Student: One asparagine in the target, an HPt domain-containing protein from Anaerostipes, hydrogen-bonds to the backbone of two different loops of this nanobody. What surrounds it?

Target: MNLEDFYRGRGEDYPVIIGRFMGNENLLKKFVKNFPDDPTYGRLCEAMEAKDWPQVEMSAHTLKGVAANLSFSKLFQASADLVSVIREQETEKADGLFSEVQKAYKEVVQGISGLD

Starting nanobody: QVQLVESGGGVVQPGRSLRLSCAASGSTDDIFVMGWYRQAPGKQRELVASIQIYVHFTNYADSVKGRFTISRDNSKNTMYLQMNSLKPEDTAVYYCYAGLVDSGSPGSLKIYEYWGQGTQVTVSS

Co-folded model of the target and the binder:
Amino acid sequence: MNLEDFYRGRGEDYPVIIGRFMGNENLLKKFVKNFPDDPTYGRLCEAMEAKDWPQVEMSAHTLKGVAANLSFSKLFQASADLVSVIREQETEKADGLFSEVQKAYKEVVQGISGLD
Amino acid sequence: QVQLVESGGGVVQPGRSLRLSCAASGSTDDIFVMGWYRQAPGKQRELVASIQIYVHFTNYADSVKGRFTISRDNSKNTMYLQMNSLKPEDTAVYYCYAGLVDSGSPGSLKIYEYWGQGTQVTVSS
Repeated sequence: MNLEDFYRGRGEDYPVIIGRFMGNENLLKKFVKNFPDDPTYGRLCEAMEAKDWPQVEMSAHTLKGVAANLSFSKLFQASADLVSVIREQETEKADGLFSEVQKAYKEVVQGISGLD
Repeated sequence: QVQLVESGGGVVQPGRSLRLSCAASGSTDDIFVMGWYRQAPGKQRELVASIQIYVHFTNYADSVKGRFTISRDNSKNTMYLQMNSLKPEDTAVYYCYAGLVDSGSPGSLKIYEYWGQGTQVTVSS
């Protein structure tokens, strides 16, 4: 699967994405392939297990930013929703929203495994 | 709402350096990309340099590679452009920009762009 098909299959607007990387498909692919190695998701998981809400907020916000840079829209939205409930002190909702983050993260990582 | 204020422009001789600053204020939490554009008289605005903040990726136009460096100070919400070995061709108004992604839009990411007022850089012998 090439990079354009990867993004189109996820419902993303590839011309917009590649424009932000000045047309450098090889470089964007490198960042996409490296995403599973980004430690932020693991930090979020650890913070959720510990109920360390400040660290949950920090890690989810960082994951949201990475998802925005790489145009992972579902992961972006799930991470943003988790950040919002932590900031609003509605931490009883965090487990459900974290489950949505995990689902979106798994879908991204699985899609990347099929990328040439 | 984001406000961007550039500073550091001026008139310099070829071969000299300038450092531009762009201070961001307002709702800056969702900025995910920042950069510098420039526009010379009678020409189209062109991207000079940008940074994808969370993946730490910097882009440069070919005409400035090796001479310009973009950087960011998170603690002050300030972005910089260090411009070394300036040439007359670098003469332009330089604009700071910031991209925010709308977290409330379902489906795909929608980017909102914010622009500074511009700062003049003039390189003349």

Tutor: That is Asn69, numbering sequentially along each chain. The target's mostly helical site also offers a hydrophobic patch of Phe21, Leu27, Phe31 and Leu70, met by CDR2, and a stretch around Phe76, met by CDR3. All structures here are computed, and every verdict on binding is a prediction, not a measurement.

Student: What do V55I and L109M do in the nanobody?

Tutor: They are predicted to strengthen binding, and both are kept. In CDR2, Ile55 retains valine's contacts and adds the target's Phe21, so its extra carbon may fill the patch better. Met109 in CDR3 loses some packing and a backbone hydrogen bond, though neither substitution is tested alone.

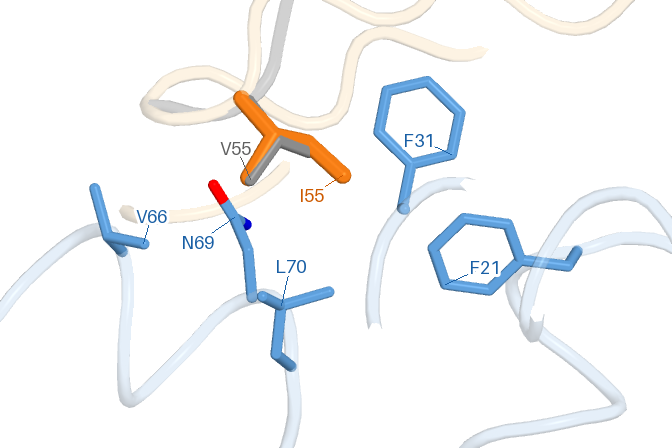
V55I beside target Phe21, Phe31, Asn69 and Leu70, with the old side chain gray, the new one orange and the target blue. In every panel, a dashed line is a polar contact in that particular model; the text follows the consensus of the predictions, so the two can differ.

Student: What about F57Y with S108N?

Tutor: This mutant ranks level with the best design so far, which stays. Tyr57 lies against the target's Phe21, Leu27 and Phe31 as phenylalanine does, so the hydroxyl apparently adds little. CDR3 position 108 only grazes the target either way.

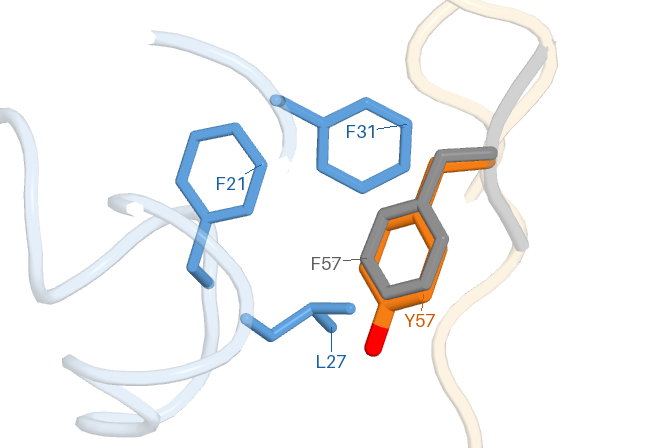
F57Y with target Phe21, Leu27 and Phe31.

Student: And I55A with F57P?

Tutor: Predicted binding is far weaker, with no reliable bound arrangement. Both substitutions shrink side chains covering the target's hydrophobic patch, and proline may also distort CDR2.

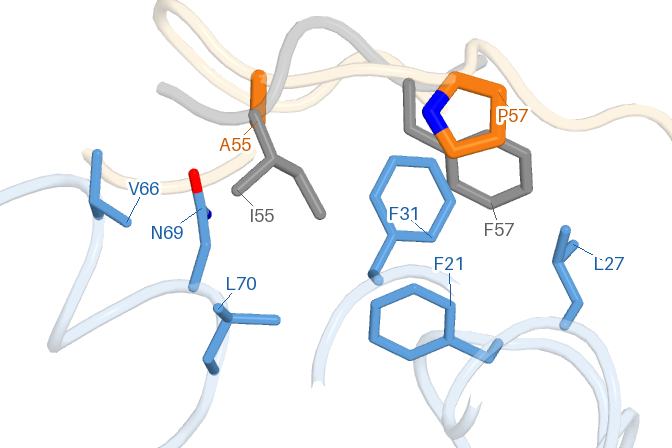
I55A and F57P laid onto the earlier pose, near target Phe21, Leu27 and Phe31.

Student: How do Y54Q and S103D fare?

Tutor: They rank far worse. Gln54 in CDR2 still meets the target's Gly65, Val66 and Asn69, but loses tyrosine's packing on His61 and Thr62. Asp103 in CDR3 gains a salt bridge to target Lys64, yet that does not rescue the pair.

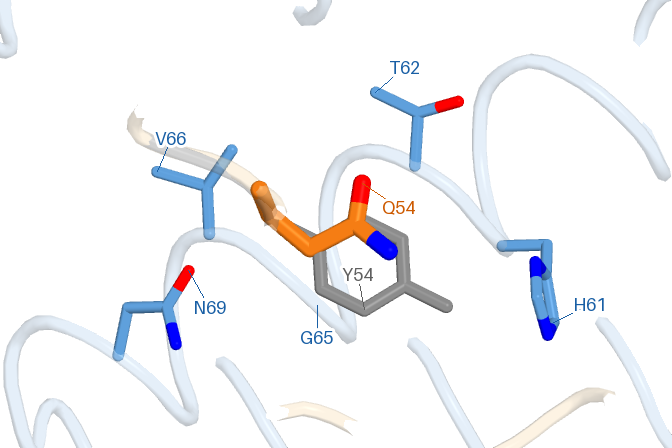
Y54Q with target His61, Thr62, Gly65 and Val66.

Student: What happens with D29Q and S105K?

Tutor: Predicted binding hardly changes, so neither is kept. CDR1 loses Asp29's hydrogen bonds to target His61 and its salt bridge to Arg87, while Lys105, like serine, only brushes Gln77. New contacts from the binder's Tyr54 to His61 and Val101 to Ala68 may compensate.

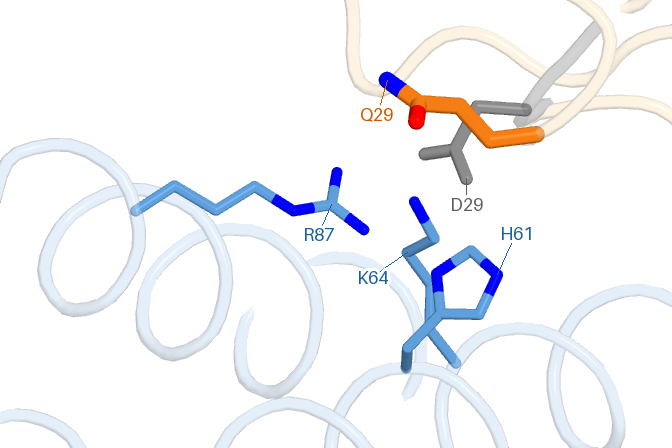
D29Q with target His61, Lys64 and Arg87.

Student: Y54L with S103T?

Tutor: That mutant is predicted to bind much more weakly and has no dependable pose. Ser103 makes little contact to begin with, so I suspect the lost tyrosine. Leucine is hydrophobic, but lacks a broad ring to lay across the target's helix at Gly65.

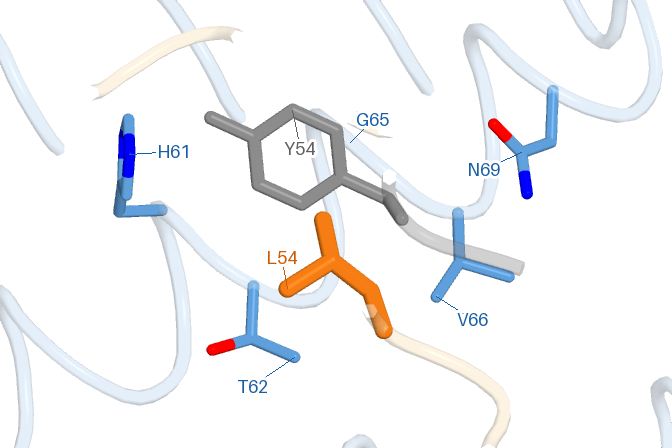
Y54L with target His61, Thr62, Gly65 and Val66.

Student: And F32G with Y54D?

Tutor: The pair ranks far worse, and its placement is uncertain. Two rings go at once: Tyr54's, and that of Phe32 in CDR1, which rests on the target's Arg20, Ala68 and Asn69. Either loss could be responsible.

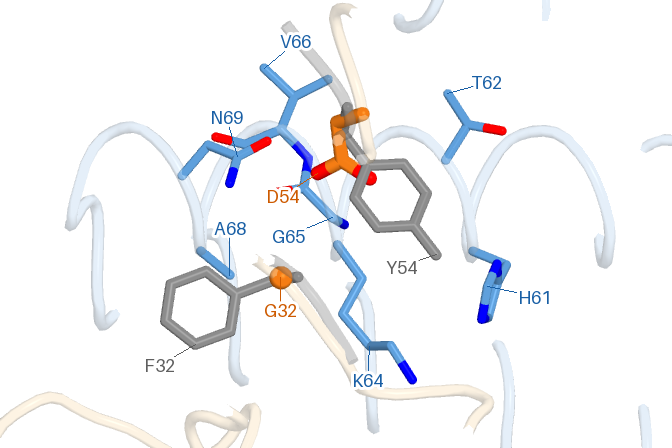
F32G and Y54D laid onto the earlier pose, near target Gly65, Ala68 and Asn69.

Student: What comes of D30S and S105T?

Tutor: The ranking holds steady, and neither carries forward. Asp30's salt bridge to target Lys64 disappears, as does the binder's Asn59 hydrogen bond to the Arg20 backbone, and Thr105 makes no lasting contact. These polar links seem dispensable, perhaps because water can replace them.

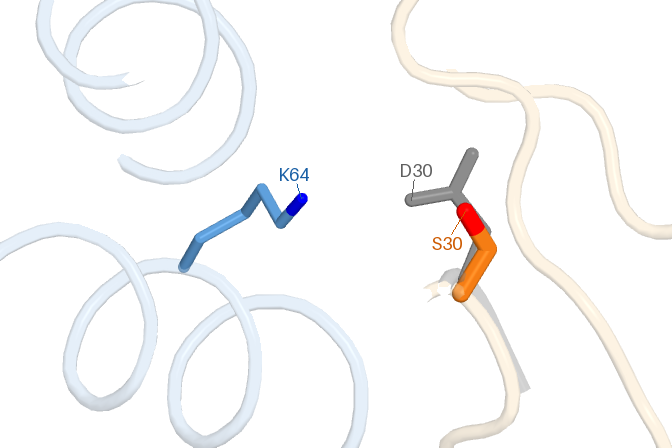
D30S with target Lys64.

Student: How about F57L and S103P?

Tutor: This mutant is predicted to bind more tightly and becomes the best design so far. Leu57 covers the same three target residues as phenylalanine, while Pro103 settles against Phe76 and Ala80, which serine only skims. That nonpolar contact may explain the gain, despite the binder's Gln52 losing its hydrogen bond to Asn69.

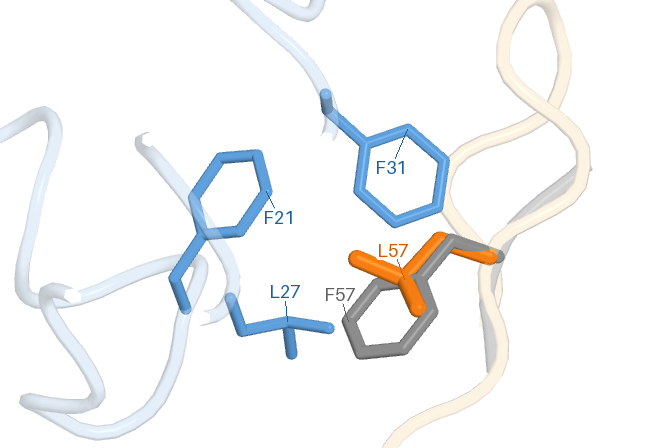
F57L with target Phe21, Leu27 and Phe31.

Student: What do F32Q and V101M do?

Tutor: They are predicted to weaken binding. Gln32 keeps the backbone hydrogen bond to target Asn69 but stops packing against it and Arg20. Met101 in CDR3 meets Ala68 and Phe76 just as valine does. The missing ring is the likelier cause, and new hydrogen bonds to Asn69 from the binder's Gln52 and Ile53 do not offset the loss.

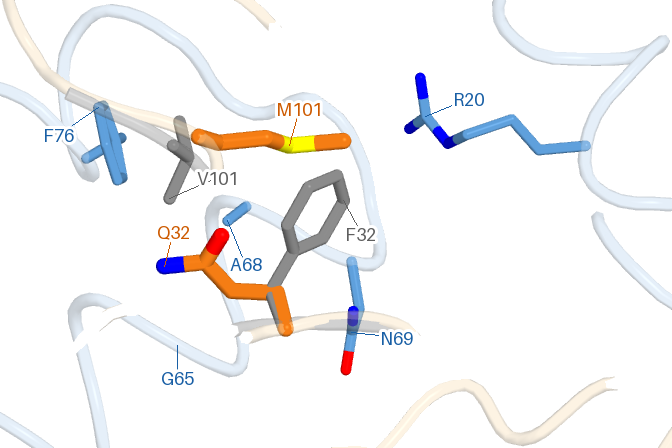
F32Q and V101M with target Arg20, Ala68, Asn69 and Phe76.

Student: And F32K with I55V?

Tutor: It ranks far worse, with no trustworthy pose. The starting design accommodates Val55, so suspicion falls mainly on Lys32, which would replace a ring with a positive charge near the target's Arg20.

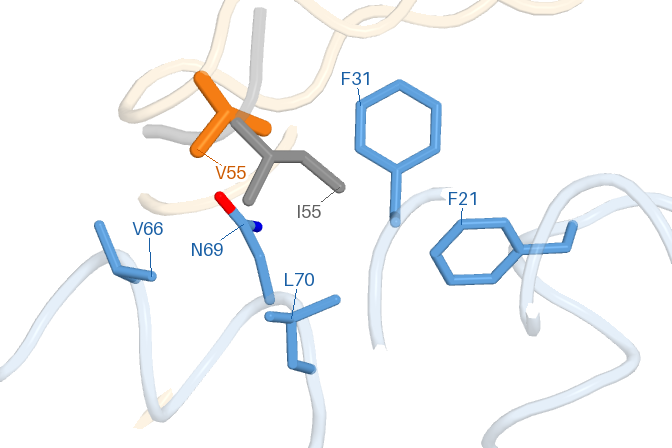
I55V laid onto the earlier pose, near target Phe21, Phe31 and Leu70.

Student: What about G99A and P103R?

Tutor: Tighter binding is predicted, and both carry forward. Arg103 gives up target Phe76 but lies along Gln77 and Ala80, forms a salt bridge with Asp81 and hydrogen-bonds to Ser84. The binder's Ser105, Gly107 and Ser108 also gain backbone hydrogen bonds to Gln77. Ala99 has no steady target contact but might stabilize CDR3, so arginine cannot take sole credit.

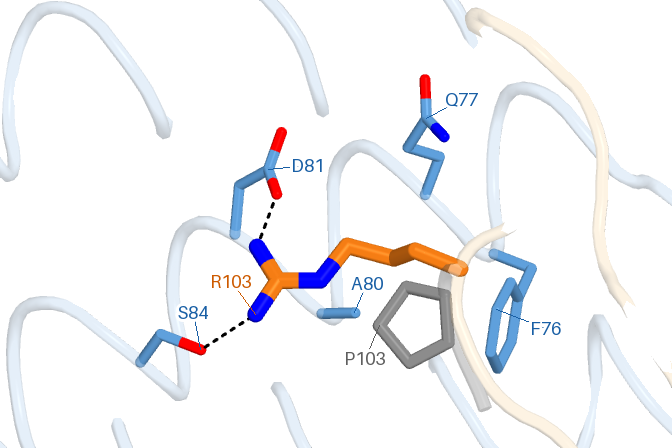
P103R with target Gln77, Ala80, Asp81 and Ser84.

Student: N59T with S105L?

Tutor: Predicted binding stays much the same, and the best design so far stands. Thr59 in CDR2 still touches the target's Met22. Leu105 keeps the hydrogen bond to Gln77, which uses the binder's backbone and so needs no particular side chain.

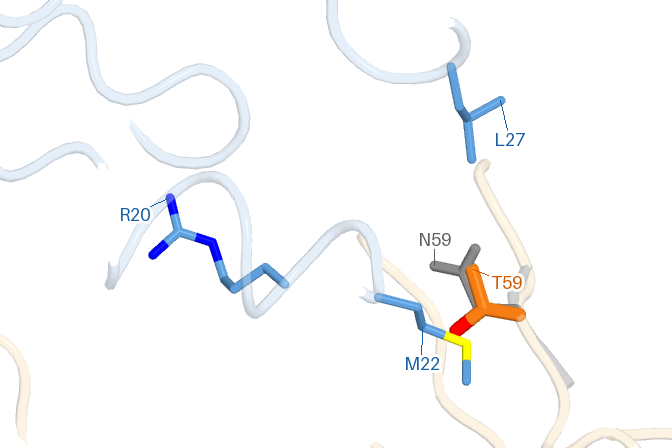
N59T with target Arg20, Met22 and Leu27.

Student: How do Y54D and R103K compare?

Tutor: They are predicted to weaken binding sharply. Asp54 loses the target's His61 and Thr62, and both it and Ile55 lose their backbone bonds to Asn69. Lys103 misses Asp81 and Ser84 and sits near the target's like-charged Lys64, while two CDR3 bonds to Gln77 vanish. Y54D also appears in an earlier poor mutant, so lysine's share is unclear.

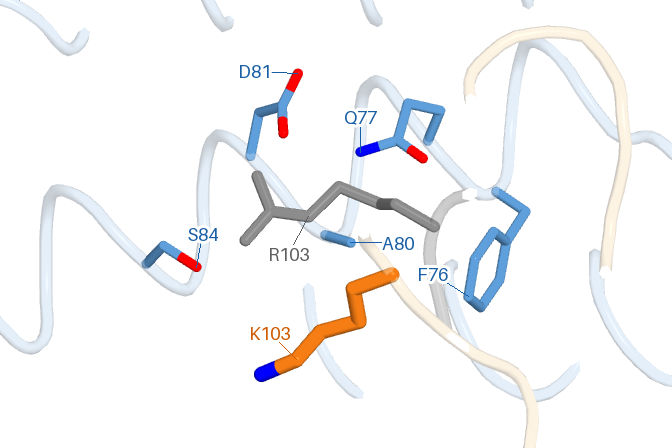
R103K with target Gln77, Ala80, Asp81 and Ser84.

Student: And L57F with D102L?

Tutor: The mutant ranks about the same and is not adopted. Phe57 covers the same hydrophobic trio as leucine, and CDR3 position 102 only brushes target Phe76 either way. This hints that the earlier gain with F57L owed more to its partner, S103P.

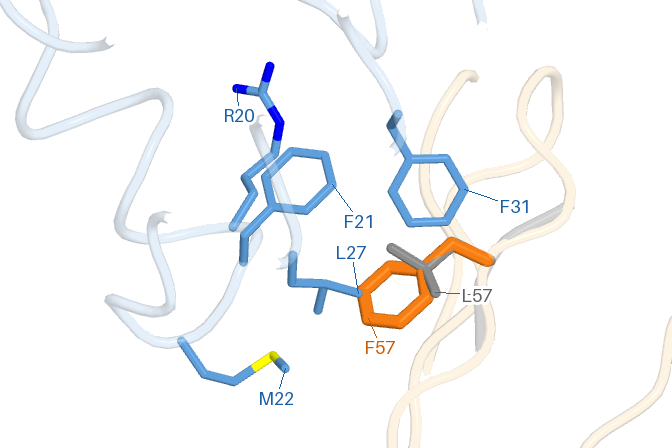
L57F with target Phe21, Leu27 and Phe31.

Student: What about F32V and V101I?

Tutor: Weaker binding is predicted. Val32, like glutamine there, keeps target Ala68 and the backbone bond but loses packing on Arg20 and Asn69, while Ile101 preserves valine's contacts. Hydrophobicity alone seems insufficient at position 32 without the ring's reach.

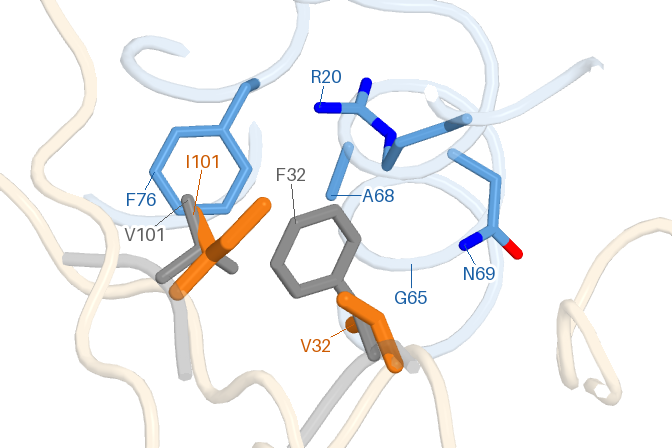
F32V and V101I with target Arg20, Ala68, Asn69 and Phe76.

Student: And I55N with S105E?

Tutor: That ranks far worse, with no convincing bound structure. Asn55 would put a polar amide against the target's Phe21, Phe31 and Leu70. Position 105 has tolerated varied side chains, so Asn55 is the likelier cause, although glutamate's negative charge could contribute.

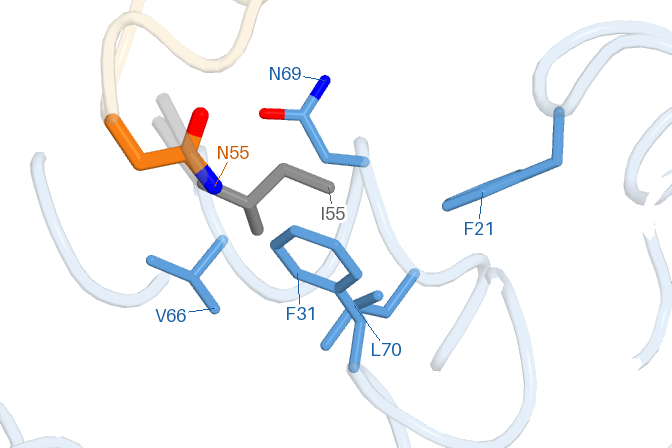
I55N laid onto the earlier pose, near target Phe21, Phe31 and Leu70.

Student: Which design is best overall?

Tutor: The one carrying V55I, F57L, G99A, S103R and L109M. It ranks far better than the start, and its interface is confidently predicted.

Final nanobody: QVQLVESGGGVVQPGRSLRLSCAASGSTDDIFVMGWYRQAPGKQRELVASIQIYIHLTNYADSVKGRFTISRDNSKNTMYLQMNSLKPEDTAVYYCYAALVDRGSPGSMKIYEYWGQGTQVTVSS

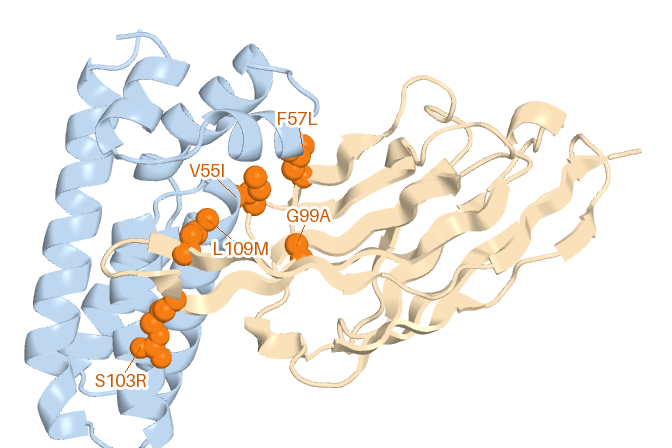
The final complex, with the target pale blue, the binder pale orange and side chains that differ from the start as orange spheres.

Student: So what does this target want from a binder?

Tutor: The predictions favor aromatic rings on either side of its Asn69: the binder's Phe32 against Arg20 and Ala68, and Tyr54 across the helix from His61 to Val66, both with backbone bonds to that asparagine. Its hydrophobic patch suits isoleucine at binder position 55 and leucine, phenylalanine or tyrosine at 57. In CDR3, they favor Arg103, alongside Ala99, reaching the target's Asp81 and Ser84 while the loop's backbone holds Gln77, with Val101 and Met109 against Phe76.

Binder positions 29, 30, 59, 102, 105 and 108 look more forgiving. Since substitutions come in pairs, the cautions are inferences: avoid losing the ring at 32 or 54, putting a tiny or polar side chain at 55, or placing proline at 57.